A binder at this site had to cover nonpolar side chains scattered among acidic and basic ones, across helices, strands and loops, without burying polar groups that had no partner. The target was a putative pre-16S rRNA nuclease from a Planctomycetaceae bacterium, possibly one domain of it. All structures and outcomes were computed rather than measured, so the effects on binding are predictions, untested by experiment.

Target sequence: MAGIPLEFSRREVHVNPGSTSGRIAGIDFGTVRIGIAVSDPRQTIASPYENYTRKDPAQDARRFQRLVSEEEIVQFVVGLPIHLDGNESAKSLEARDFGKWLEQQTGIPVDYHDERFTSVEAENQLLAVDMSRAKRKQRLDMLAAQLLLAAYLESRRDGRHPGSLDGDA

Starting 84-residue minibinder: QKKKKREKYQKKMEKIYEKLREVLKSAKNLKDRYKAFIDFLSKNFGDKMTKEILALAEKTGKKFKSEKEALLFYQFVISYALLN

Initially, binder helix 1 lay against target Arg23, Ile45 and Tyr49, while helix 4 met target Leu143, Gln146 and Glu154. Each round applied replacements to the incumbent, the best binder so far, and was judged against it.

Round 1 combined L56V, S79N and Y80F, which the calculation strongly favored. In a shifted pose, binder residue 80 left target Val129 and Met131 for Leu143, a plausible partner for a ring without a hydroxyl. Binder Asn79 packed against target Pro48 and Gln146, where serine had hydrogen-bonded to Gln146, and binder residue 56 lost contact with target Ala128 and Val129. No single replacement could be credited, and all three were carried forward.

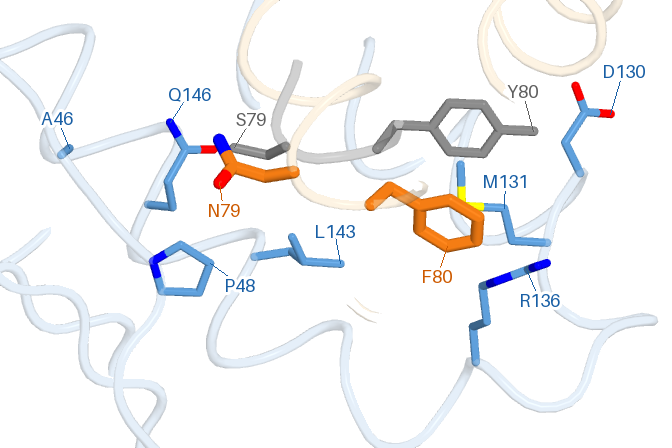
S79N and Y80F near target Pro48, Met131, Leu143 and Gln146, with old side chains gray, new ones orange and target residues blue. Here and below, any dashes link polar atoms that lie close in one sampled model; the discussion ignores those that don't recur across predictions.

In round 2, E7R, F73Y and F80I were strongly disfavored. The pose moved, and binder Arg7 paired with target Glu71 but faced the like charge of Arg23, formerly the glutamate's salt-bridge partner. Binder Tyr73 reached target Gln125, while Ile80 traded target Leu143 for Leu126 and Val129. Charge repulsion and the departure from Leu143 may both have cost.

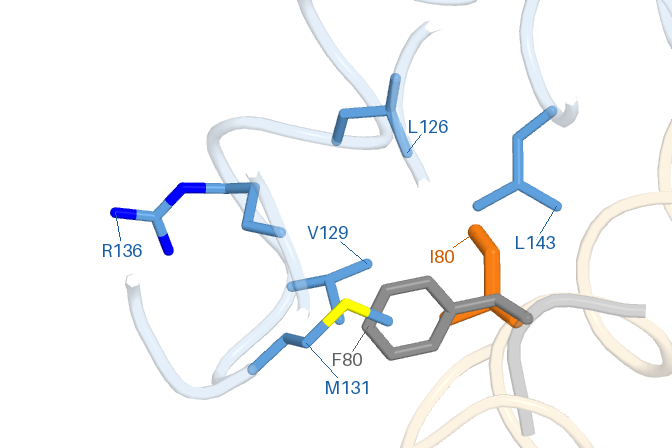
F80I with target Leu126, Val129 and Leu143.

Q10F, E14Q and K25Q, in round 3, were disfavored by the calculation. As the pose shifted, binder Phe10 packed broadly but could not reproduce glutamine's hydrogen bonds to target Arg23 and the Ser39 backbone, suggesting that polar pairing mattered more here than coverage. Binder Gln14 only grazed target Asp40, Thr44 and Ile45, and residue 25 lost its faint contact with target Ser164 and Leu165.

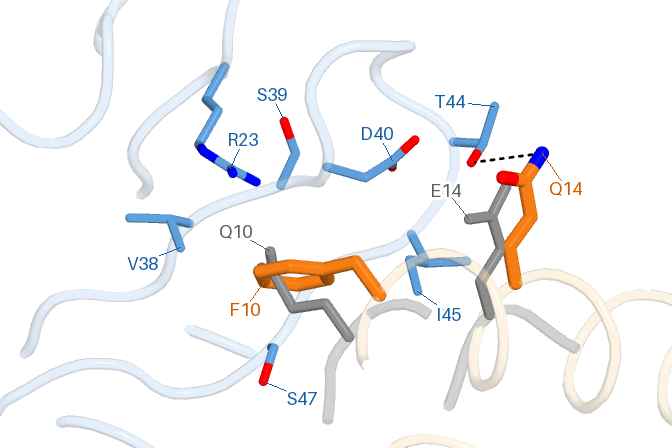
Q10F and E14Q with target Arg23, Ser39, Asp40 and Ile45.

Round 4 paired T60I with K68S, and the calculation strongly disfavored them. Binder residue 60, previously without a steady contact, now brushed target Glu123 and Leu126. That seemed little compensation for binder residue 68 losing its salt bridge to target Asp158 and finding no other partner.

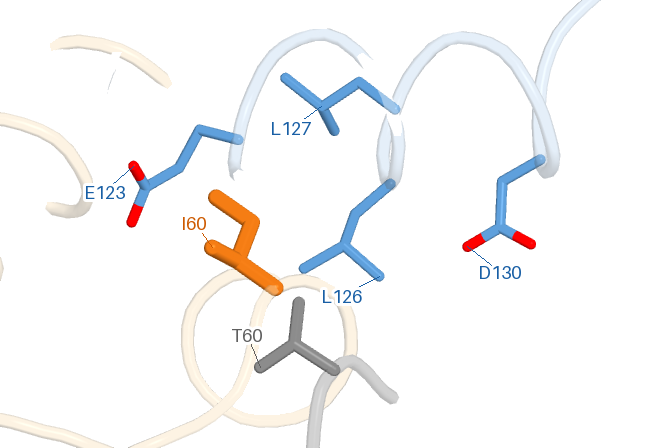
T60I beside target Glu123 and Leu126.

For round 5, E7P, K25R and E69Q were strongly disfavored, and no reliable pose emerged. Binder Glu7 had paired with target Arg23, whereas Lys25 and Glu69 had only skimmed the target. Proline lacks the backbone NH used in helical hydrogen bonding and may have disturbed helix 1.

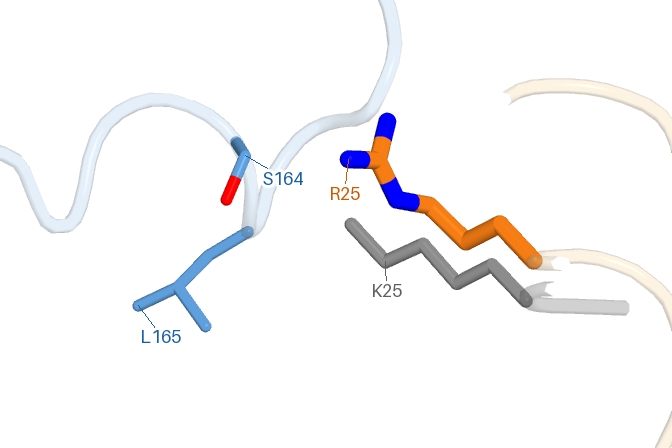
K25R, overlaid on the incumbent's pose, near target Ser164 and Leu165.

Round 6 brought E14Q, E18S and V77A, a set favored by the calculation and carried forward. Binder Gln14 kept its packing on target Ile45 and shed both a repulsion from Asp40 and a salt bridge with Arg42. Binder residues 18 and 77 had no steady contacts before or after, but the pose shifted and binder Arg6 settled against target Arg23 and Val38. Since E14Q also belonged to the disfavored set of round 3, its own contribution remained uncertain.

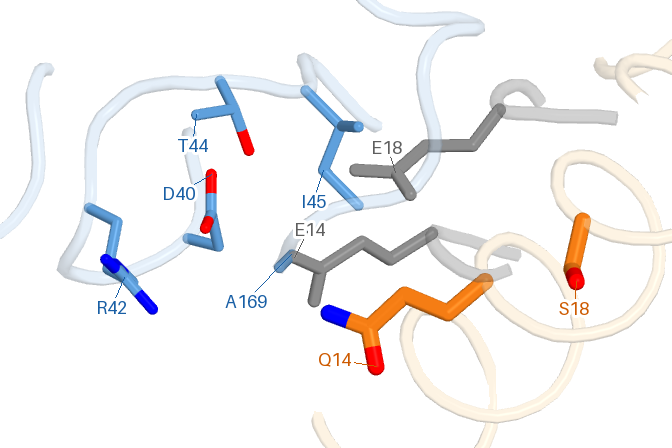
E14Q and E18S with target Asp40, Arg42 and Ile45.

In round 7, M13R and L71F were disfavored. Binder Arg13 hydrogen-bonded to target Ser47 but gave up methionine's packing on Ile45, which probably suited a nonpolar partner. Binder Phe71 extended beyond leucine's contact with target Leu165 to Ile45, Glu154, Gly163 and Ser164, yet this wider coverage did not rescue the pair.

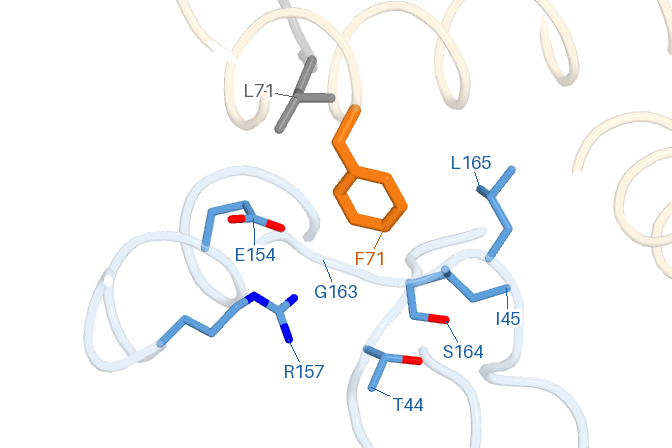
L71F among target Ile45, Glu154, Gly163, Ser164 and Leu165.

Y17M and R21K followed in round 8 and were strongly disfavored. Binder Met17 retained target Ile45 but lost tyrosine's contact with Leu165. Binder Arg21 had lain along target Leu165, Asp166 and Gly167 and paired with Asp168, whereas lysine made no steady contact. Positive charge alone was apparently insufficient to hold this loop.

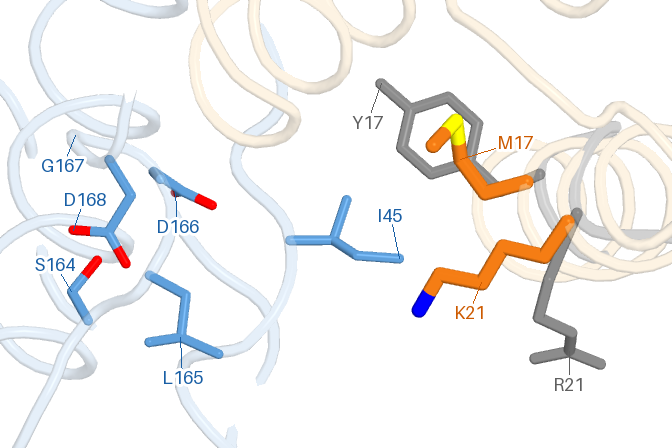
R21K and Y17M with target Ile45 and the loop from Ser164 to Asp168.

Round 9 joined K68S to L71N; the calculation favored the pair, and both entered the incumbent. Binder Ser68 hydrogen-bonded to target Glu154 and Arg157, where lysine had only grazed Glu154. Binder Asn71 preserved the packing on target Leu165, Leu24 joined it, and Arg21 gained a hydrogen bond to the target Ser164 backbone. In round 4, the same serine had found no partner and lysine had had a salt bridge to lose, so its value appeared to depend on its surroundings.

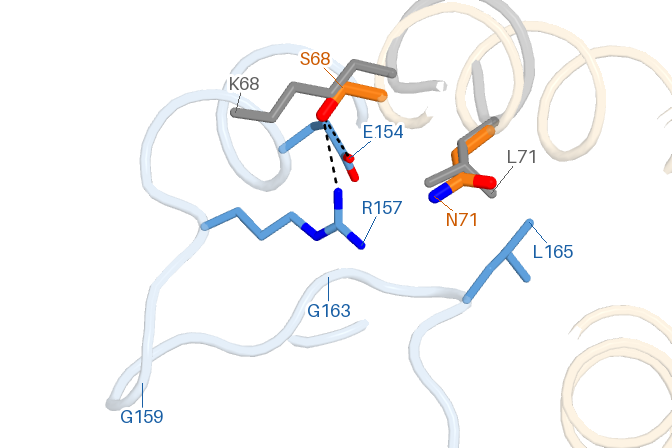
L71N and K68S with target Glu154, Arg157 and Leu165.

The replacements of round 10, K3Q, R21Q and N71K, were strongly disfavored. Binder Gln21 lost arginine's hydrogen bonds to the backbone of target Ser164 and Asp166, and Lys71 left target Leu165, merely brushing Glu154. Binder residue 3 stayed peripheral. Release of the target loop was a likely cause.

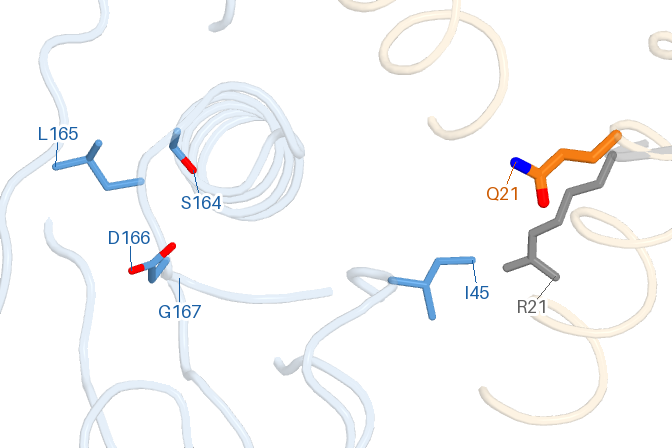
R21Q near target Ser164, Leu165 and Asp166.

Round 11 tested R21Y, L72I and Q75H, which were strongly disfavored and gave no dependable pose. In the incumbent, binder Arg21 and Gln75 both hydrogen-bonded to target Ser164 and packed on Leu165, while Leu72 rested on target Ala150, Ala151 and Glu154. Loop and helix contacts were thus altered together, and their effects could not be separated.

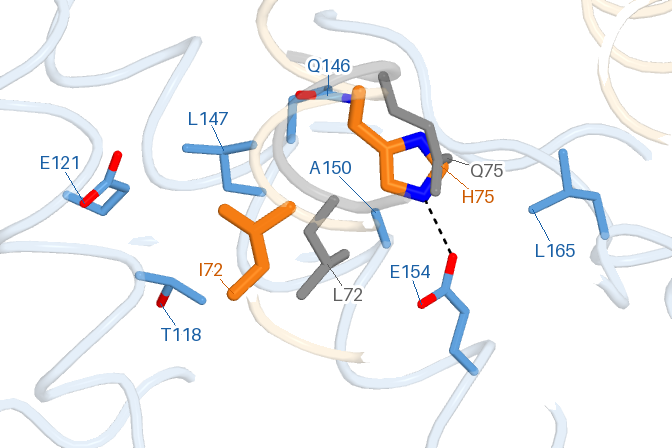
Q75H and L72I with target Gln146, Ala150, Glu154 and Leu165.

With M13G, R21Y and L54I, round 12 was strongly disfavored by the calculation. The pose changed, and binder Tyr21 made none of arginine's loop contacts. Binder Gly13, which lacks a side chain and tends to destabilize helices, lost the packing on target Ile45, Ala46 and Ser47. Binder residue 54 had no steady target contact in either form.

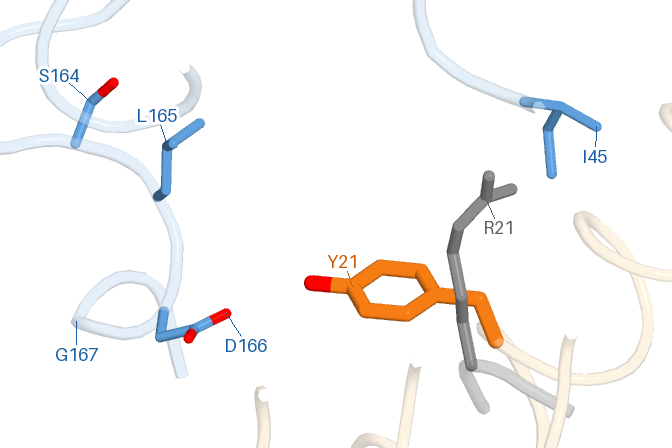
R21Y near target Ile45, Ser164, Leu165 and Asp166.

In round 13, the conservative set R33K, E58D and L72I was disfavored. Binder Ile72 kept leucine's partners, target Ala150, Ala151 and Glu154. Binder residue 33 lost only a glancing contact with target Leu165, and residue 58 had none to lose. These contacts explained little, although aspartate and isoleucine generally suit helices less well than glutamate and leucine.

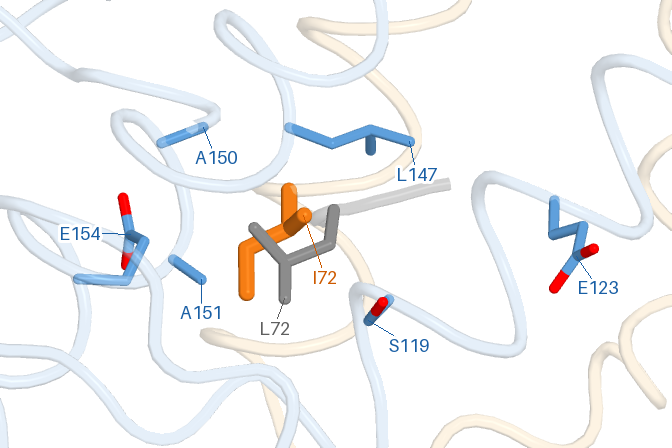
L72I against target Ala150, Ala151 and Glu154.

Round 14 introduced K2R, E52D and L83N, which the calculation strongly disfavored, leaving the pose unresolved. Binder Lys2 had packed on target Tyr49 and Glu50, Glu52 had paired with target Arg136, and Leu83 had rested against target Pro48, Arg139 and Leu143. An amide might fit that largely nonpolar contact poorly, and a shorter acid might fall short of Arg136.

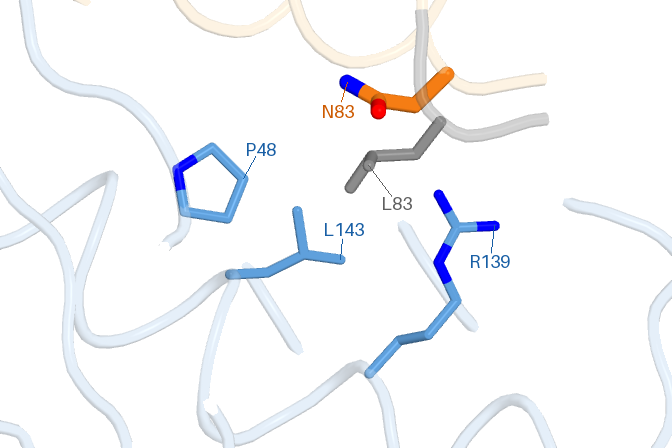
L83N with target Pro48, Arg139 and Leu143.

Y17F, L20E and F73Y, in round 15, were strongly disfavored and yielded no trustworthy pose. Binder Tyr17 had covered target Ile45, Ser164 and Leu165, Leu20 had also met Leu165, and Phe73 had packed on target Glu123. Placing a carboxylate against Leu165 was a plausible liability, though the hydroxyl changes could also have contributed.

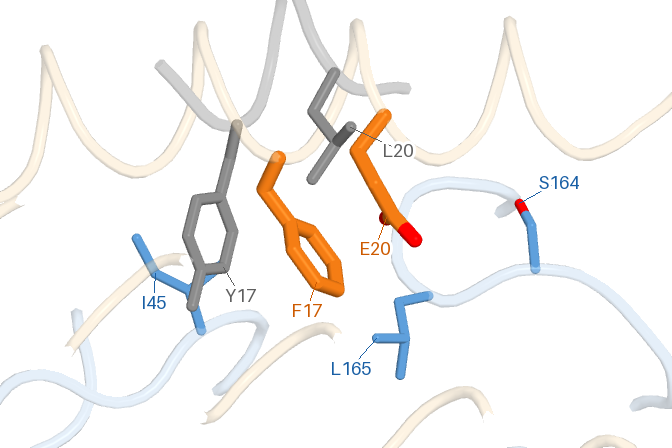
Y17F and L20E near target Ile45, Ser164 and Leu165.

Round 16 comprised Y9I, K65Q and F80Y, and the calculation disfavored it. Binder Ile9 lost tyrosine's packing on target Ser47 and Pro48, while residue 65 remained out of steady contact. Binder Tyr80 only skimmed target Val129, Asp130 and Leu143, where phenylalanine had packed on Leu140 and Leu143. As in round 1, this was consistent with the leucine surface preferring a ring without a hydroxyl.

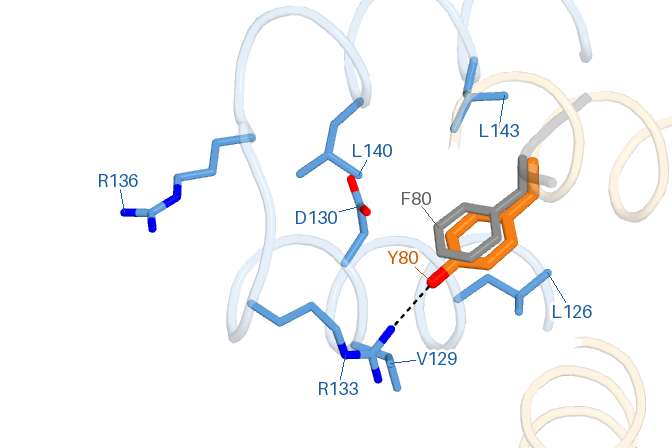
F80Y with target Val129, Asp130, Leu140 and Leu143.

In round 17, R6M, E67D and F80W were strongly disfavored. Binder Met6 avoided arginine's proximity to target Arg23 and still packed on Val38 and Tyr49, but forfeited the salt bridge to Glu71. The shorter binder Asp67 lost its salt bridge to target Arg157, and Trp80 kept target Leu143 while exchanging Leu140 for Met131. The lost charge pairs may have outweighed the relieved repulsion.

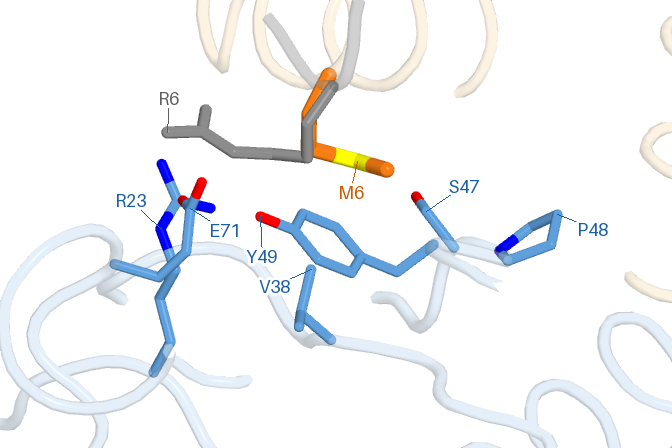
R6M among target Arg23, Val38, Tyr49 and Glu71.

Round 18 combined R21Y with D39N and was strongly disfavored by the calculation. Binder Tyr21 packed on target Gly163 but lost arginine's hydrogen bonds to the Ser164 and Asp166 backbone. Binder residue 39 made no steady target contact either way, so the loss of arginine was the likelier cause, in keeping with the other variants at position 21.

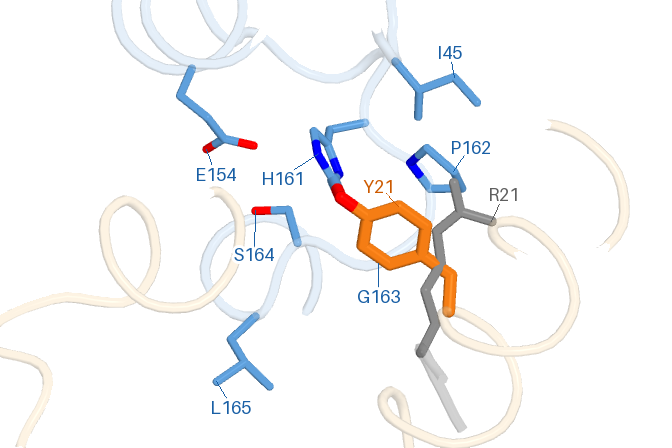
R21Y with target Gly163, Ser164 and Leu165.

The best design overall was the incumbent from round 9, carrying E14Q, E18S, L56V, K68S, L71N, V77A, S79N and Y80F. The calculation strongly favored it over the start, and its interface was predicted with confidence.

Final sequence: QKKKKREKYQKKMQKIYSKLREVLKSAKNLKDRYKAFIDFLSKNFGDKMTKEILAVAEKTGKKFKSESEANLFYQFAINFALLN

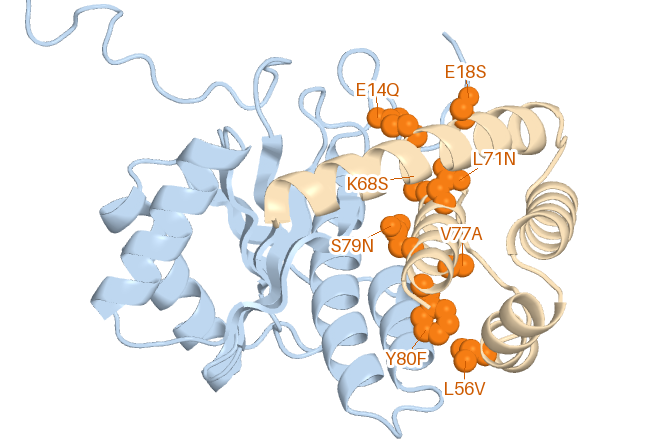
The final complex, with the target pale blue, the binder pale orange and side chains that differ from the start as orange spheres.

The predictions favored an interface carried by binder helices 1 and 4, although grouped replacements left individual preferences tentative. The most consistent was for binder Arg21, hydrogen-bonded to the backbone of the target loop around Leu165; every set with lysine, glutamine or tyrosine there was disfavored. Binder Tyr17, Leu20, Leu24, Asn71, Tyr74 and Gln75 surrounded Leu165 with uncharged side chains.

Elsewhere, the predictions favored nonpolar binder residues on nonpolar target surfaces: Met13 on Ile45, Leu72 on Ala150 and Ala151, and Phe76, Phe80 and Leu83 around Leu143. The binder's Tyr9 ring covered target Pro48. Polar positions appeared to need the right reach and partner, with binder Gln10 bonding to target Arg23 and the adjacent strand backbone, Arg6 to target Glu71, Ser68 to target Glu154 and Arg157, and the long acids Glu52 and Glu67 to target Arg136 and Arg157, respectively. The predictions weighed against proline or glycine in helix 1, charges beside target Leu165 at binder positions 20 and 71, shortened salt-bridging acids, isoleucine or larger rings at binder position 80, and bulk gained at the expense of hydrogen bonds.